Reading a nanobody interface on nitrate reductase

The surface covered by this nanobody lay mostly in the C-terminal part of the target, a nitrate reductase sequence from Pseudomonadota. It comprised a strand, a loop bearing prolines, a tryptophan and a methionine, and an adjoining helix. All structures and effects on binding described here were computed, and none was measured.

Target sequence: MLKTTSRNAGKIEAVRQIKDWTRERFGLDDEVPVMVAEVACGLPGCPPIETIVTFWTAPETRHAFKAFKPATDVTVDDLPPSWMKNAIISDRDDLSCC

Starting nanobody: DVQLVESGGGLVNPGGSLRLSCAASGRSISNFIVGWFRQAPGKEREFVVAIFNTGASYDAVSLEGRFTISRDNAKNTVYLQINSLRPEDTAVYYCASGGLHSGNQSPSDKNFDYWGQGTLVTVSS

The predicted pose of the binder on its target:
């Protein structure tokens, strides 16, 4: 309980914070789904863990961005600026590693 | 701190092409937005294009596909390909990197903390 709960609480809080920053940055209301996930990158020279943020402003309009760090290391300065909202619309799934 | 050095400027004929480079040192640019600005003689510096770490890009001004930005994170370098050059493209081109985050409404030189010294592009008339 003690060790696992503390680690999980830290990651859970980081994910919640990233979702909150994302909603504020892009003007998203509570109905917009926002997902935050960590993914592994095995390429040499890249951080081993990356954080992907995805949100849908419409059923067919998917936005995505990455931070090349674990969720617990992400800061508000890792998010794209608000004026890139339309630039991060992703028609494809092929966001490469670092 | 990050240091930015532009290169690739020069004299070109109208209709020609140039590739500008922005080499970064001091820190990896993999988590920073990188942009290009230009300043023509007697004019204010204006935003051209920016690229985010996933390759997403944003063009200010209707450039009609003449300006293509790319990044090579392994070389810590950003490139600007300029095609179909016109005399009005004559300017000093600056590479900039944003560590700041005003986040507000449009790309502005005030949103970027780090700047290169610029590289001159001259398109003969």

Residues are numbered sequentially along each chain, without an antibody numbering scheme. At the start, binder I33, A50, F52, Y58 and P107 gathered around the target loop from L79 to M84, while binder N31, N53 and N104 hydrogen-bonded to target F68, K66 and S82, respectively. Each design mutated the current lead, initially this starting nanobody.

Design 1. S30W/L100S was predicted to be a far stronger binder than the starting nanobody. In CDR1, S30 had only grazed target F68, whereas the broad tryptophan ring lay against target G45, C46, P47 and C98. In CDR3, L100 had lacked a steady partner, whereas serine hydrogen-bonded to target D77. Binder A56 also gained contact with target A87. Either mutation could have helped, and both were carried forward as the current lead.

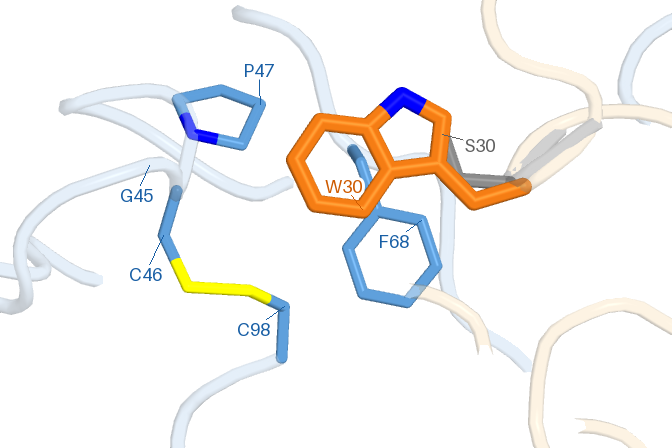
S30W beside target G45, C46, P47, F68 and C98, with the old side chain gray, the new one orange and target residues blue. In every panel, a dashed line is a polar contact in that particular model; the text counts only contacts that most of the models share.

Design 2. Against the target, N53H/Q105P performed worse than the current lead in the prediction. Histidine in CDR2 preserved the hydrogen bond to the target K66 backbone and the contact with F68, adding packing against K66. Proline in CDR3, like glutamine, only skimmed target S82 and W83. Binder W30, however, lost target C46 and P47, suggesting a shift that neither mutation could be blamed for alone.

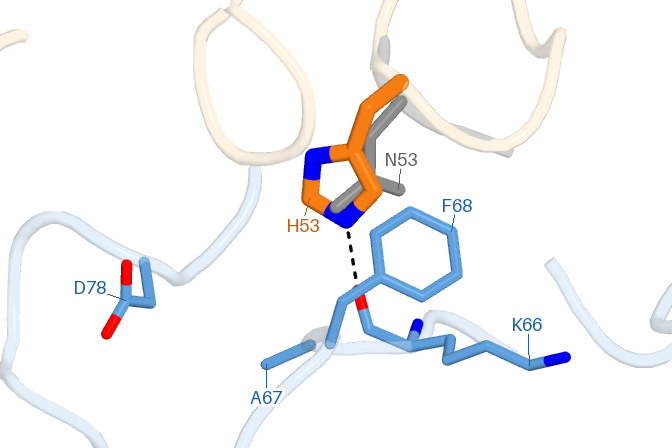
N53H with target K66, A67, F68 and D78.

Design 3. S102G/P107L made the nanobody's predicted binding far worse. Within CDR3, S102 had brushed target R25, and P107 had rested on target W83. The variant could not be placed reliably on the target, leaving no new contacts to read. Adding a flexible glycine while removing a rigid proline may have loosened the loop.

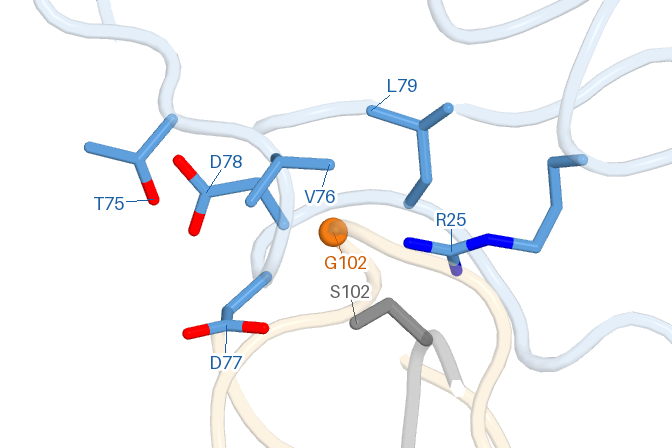
S102G, laid onto the earlier design's pose, near target R25, D77 and L79.

Design 4. S102D was modelled as a weaker binder than the current lead. Aspartate might have paired with target R25, but it stayed as marginal a contact as serine. Binder S100 traded its bond to target D77 for backbone bonds at D77 and L79 and contact with P81, which binder H101 lost. Repulsion from the acidic D77 may have encouraged this rearrangement.

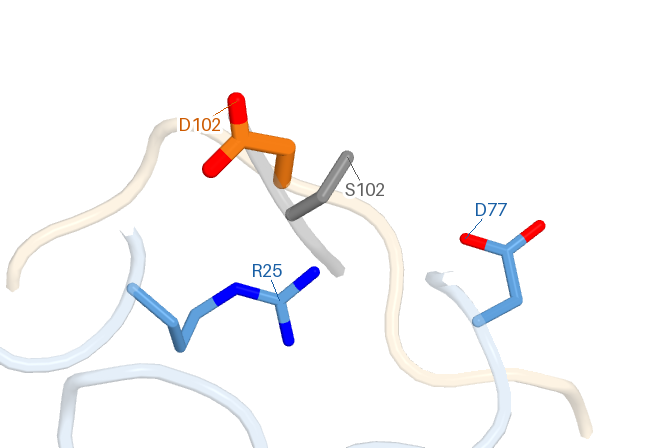
S102D with target R25 and D77.

Design 5. The A50I/S102N variant performed far worse than the current lead in the calculation. The small A50 of CDR2 had touched target W83, while S102 lay at the fringe near target R25. No dependable complex emerged. Isoleucine may have crowded the tryptophan, although its effect was not separated from that of asparagine.

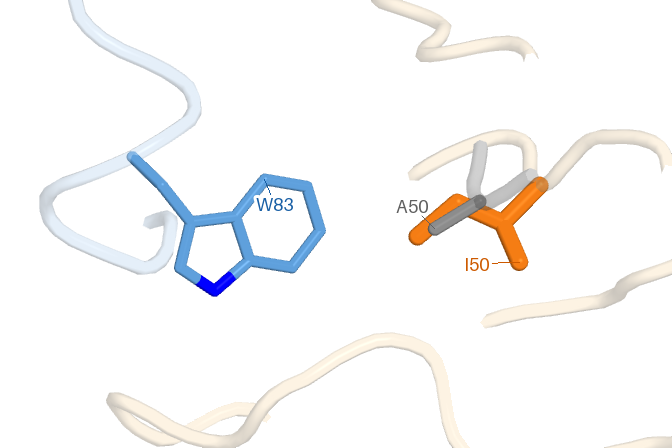
A50I with target W83.

Design 6. Q105I was predicted to make the nanobody bind worse. Isoleucine, like glutamine, scarcely reached target S82 and W83, so its hydrophobic surface found little use. Binder N104 and F112 gained contacts with W83, but binder W30, A56 and S100 lost theirs with target C46, A87 and D77, respectively. Those losses apparently outweighed the gains.

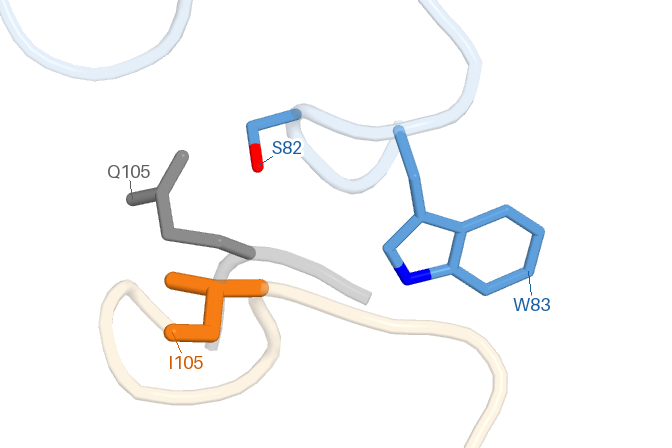
Q105I with target S82 and W83.

Design 7. A56Y was computed to be a far weaker binder than the current lead. Alanine in CDR2 had fitted against target A87 and I88. Tyrosine kept those partners and reached target S90, forming a hydrogen bond. The added contacts did not explain the decline, though a large ring may have been hard to accommodate against this helix.

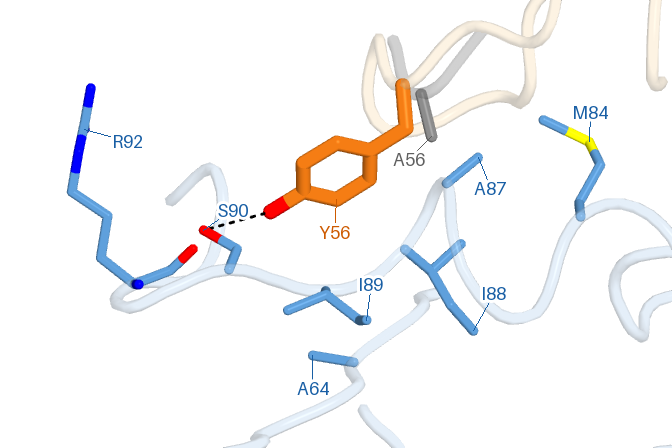
A56Y with target residues including A87, I88 and S90.

Design 8. In the model, N31G/I51R performed worse than the current lead. N31 in CDR1 had leaned on target F68 and hydrogen-bonded to its backbone, whereas glycine kept only a faint contact. Arginine in CDR2, like isoleucine, hardly met target M84. Binder N111 gained a bond to target W83, and binder W30 lost target C46. Losing the asparagine's bond was a plausible but unisolated cause.

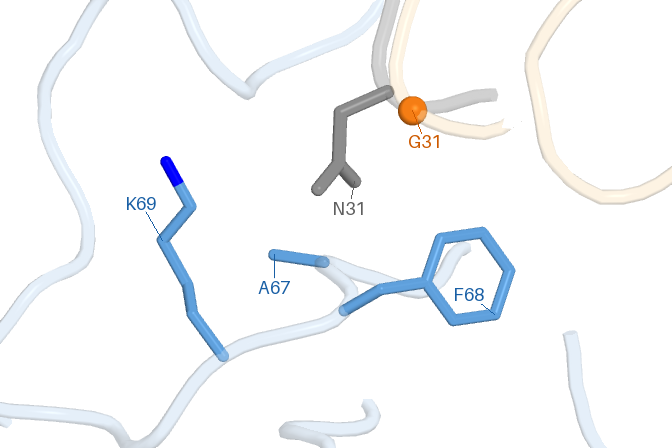
N31G with target A67, F68 and K69.

Design 9. T54S/S102G weakened predicted binding. Threonine in CDR2 had touched target K66, but serine, lacking its methyl group, held no steady contact. G102 only brushed target R25 and S82. Binder S100 and N111 gained bonds to target R25 and W83, respectively, while binder H101 lost target P81. Since S102G permitted a defined complex here, P107L became the likelier culprit in design 3.

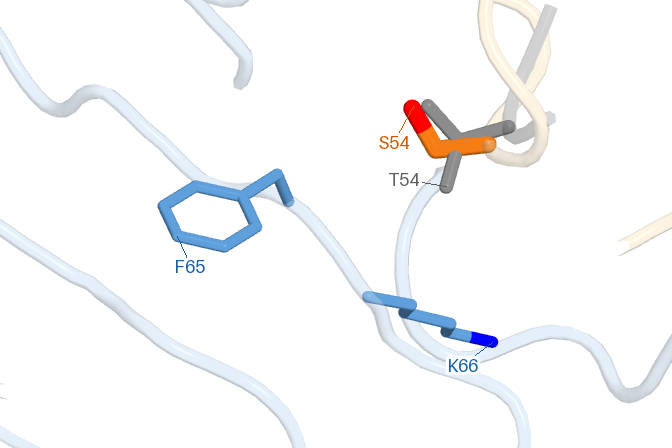
T54S with target F65 and K66.

Design 10. P107S was predicted to be a far weaker binder than the current lead. Proline had lain against target W83, and with serine no trustworthy binding arrangement was found. This single mutation showed that the position mattered, probably because proline both restrains the backbone and offers a compact nonpolar ring to an aromatic face.

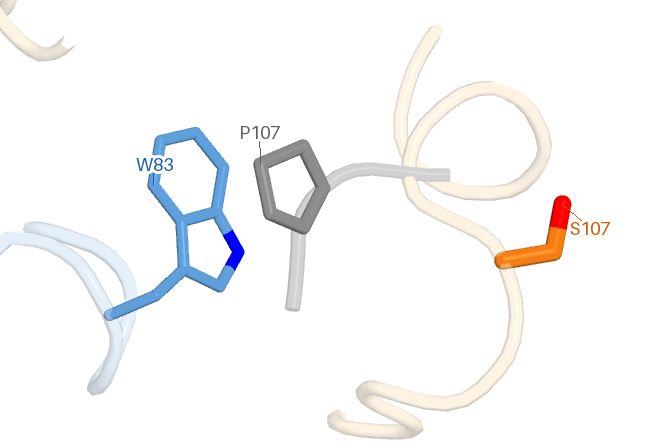
P107S, laid onto the earlier design's pose, beside target W83.

Design 11. N53G/P107T performed far worse than the current lead in the prediction. It removed the asparagine that engaged target K66 and F68 along with the proline that met target W83. The variant's position on the target remained uncertain. Given design 10, losing proline might have sufficed, so little could be learned about N53G.

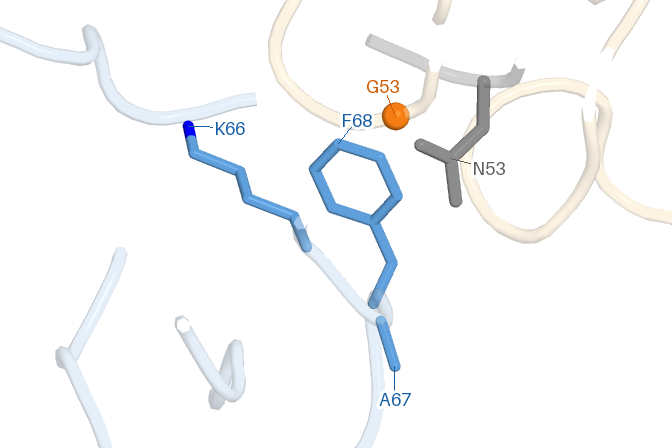
N53G with target K66, A67 and F68.

Design 12. N31L/F52M made the nanobody bind worse in the model. Leucine could not reproduce the side-chain hydrogen bond to the target F68 backbone and found no lasting partner. In CDR2, methionine retained target P80 and M84 but lost L79, which phenylalanine had also covered. A new bond from binder S102 to target D77 apparently did not compensate, and either mutation could have contributed.

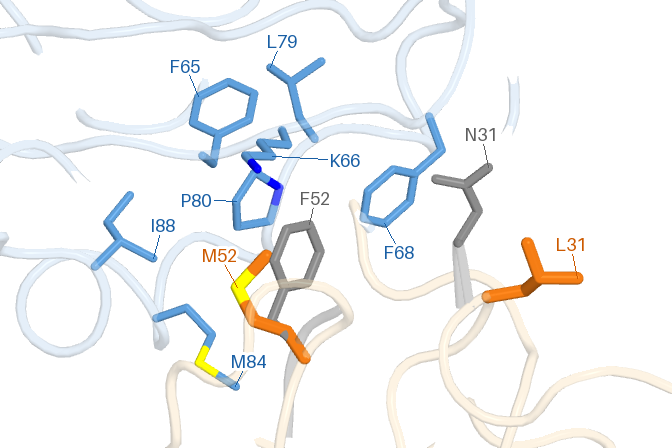
F52M and N31L with target residues including F68, L79, P80 and M84.

Design 13. A56W was modelled as a far weaker binder than the current lead. Tryptophan retained alanine's contacts with target A87 and I88 and extended to S90. As with tyrosine, broader contact accompanied a poorer result, strengthening the inference that this site had little room for an aromatic ring.

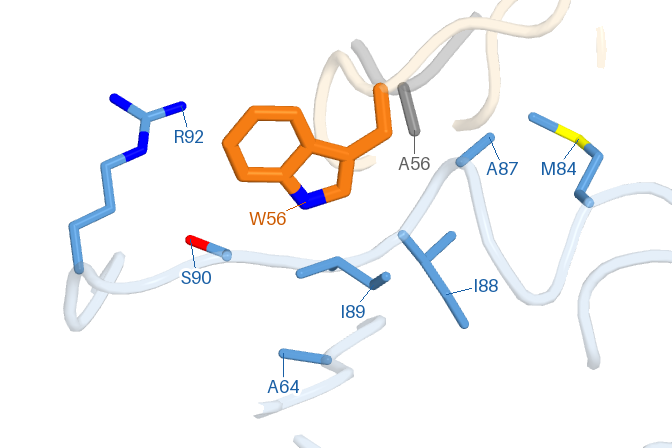
A56W with target residues including A87, I88 and S90.

Design 14. The G99T variant was computed to perform worse than the current lead. Both residues made only glancing contact with target D77. Next door, binder S100 exchanged its D77 bond for one to the target L79 backbone and touched P81, which binder H101 lost. The resemblance to design 4 suggested that this CDR3 arrangement was easily disturbed, here perhaps by restricting a glycine backbone.

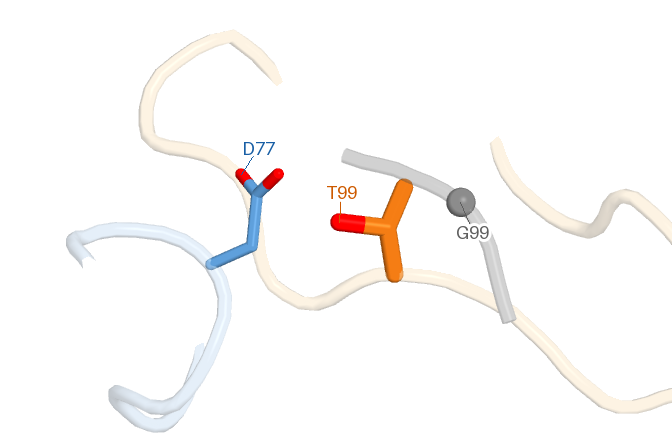
G99T with target D77.

Design 15. P107T made predicted binding far worse. Without proline against target W83, the complex again could not be modelled with confidence. Threonine's methyl group apparently could not stand in for the ring, and this mutation alone was enough to reproduce the kind of decline seen in design 11.

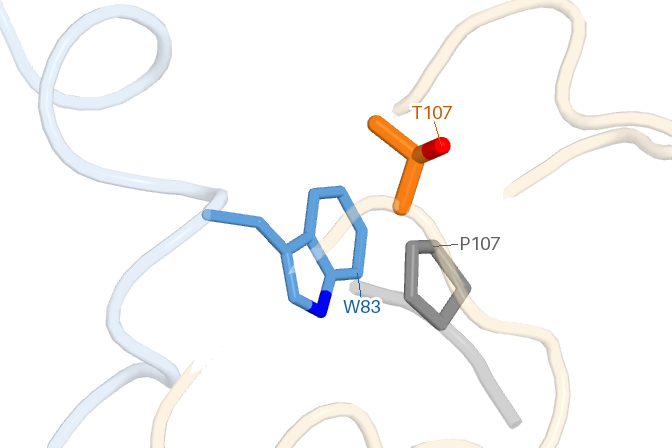
P107T with target W83.

Design 16. W30R was predicted to be a stronger binder than the current lead. Arginine gave up tryptophan's packing with target G45, C46 and P47, but hydrogen-bonded to the G45 backbone, kept C98 and lay along F68. Its long, flexible chain and hydrogen-donating tip probably suited a site combining nonpolar surface with an accessible backbone carbonyl. This variant became the current lead.

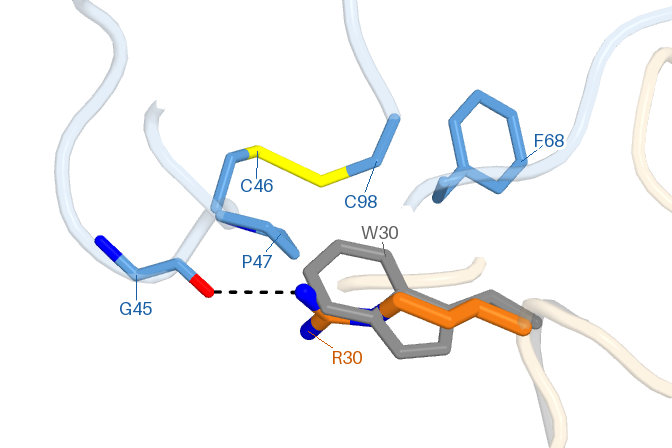
W30R with target G45, C46, P47, F68 and C98.

Design 17. In the prediction, Q105I/S106G performed far worse than the current lead. Position 105 remained peripheral to target S82 and W83. The S106 backbone had hydrogen-bonded to W83, but glycine barely reached it, perhaps because the loop became more flexible. Q105I alone had cost less on the previous lead, which suggested, without isolating, an added penalty from S106G.

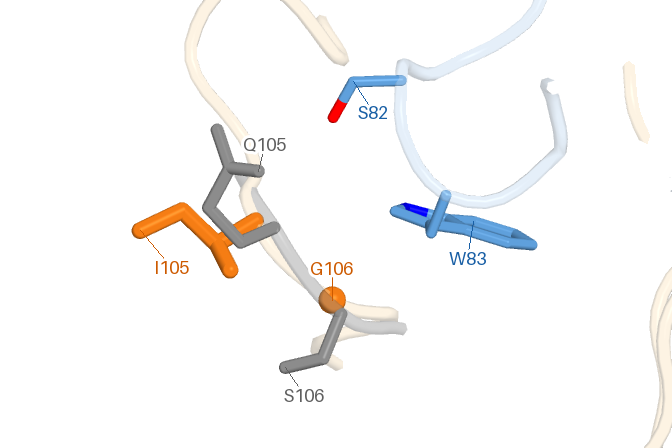
Q105I and S106G with target S82 and W83.

The best design overall was design 16, carrying S30R/L100S relative to the start. It was predicted to bind far better than the starting nanobody, with moderate confidence in its modelled interface.

Final nanobody: DVQLVESGGGLVNPGGSLRLSCAASGRSIRNFIVGWFRQAPGKEREFVVAIFNTGASYDAVSLEGRFTISRDNAKNTVYLQINSLRPEDTAVYYCASGGSHSGNQSPSDKNFDYWGQGTLVTVSS

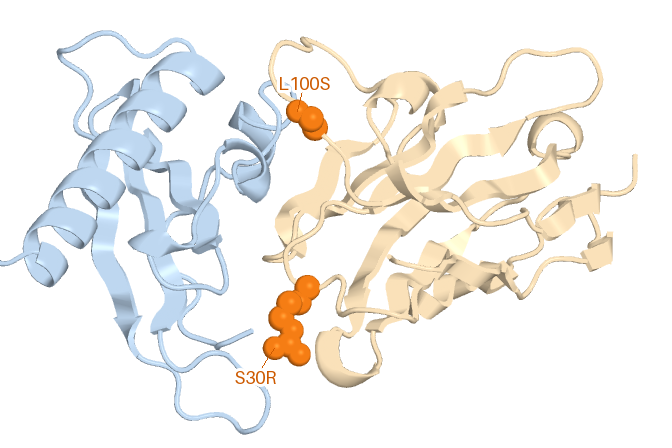
The final complex, with the target pale blue, the binder pale orange and side chains that differ from the start as orange spheres.

The predictions favored a close nonpolar fit around target P80, P81, W83 and M84, supplied by binder I33, A50, F52, Y58, H101 and P107. Proline at 107 had the clearest support, and small alanine suited position 56 against target A87 and I88.

Around that core, they favored hydrogen bonds from binder R30, N31 and N53 to the target backbone at G45, F68 and K66, respectively. In CDR3, serines 100 and 102 bonded to target D77 and R25, and the backbones of N104 and S106 held target S82 and W83. Several of these preferences rested only on paired mutations or modelled contacts. The changes to avoid, by these predictions, were replacing P107, placing large aromatics at 56, and disturbing CDR3 with threonine at 99, aspartate at 102 or isoleucine at 105.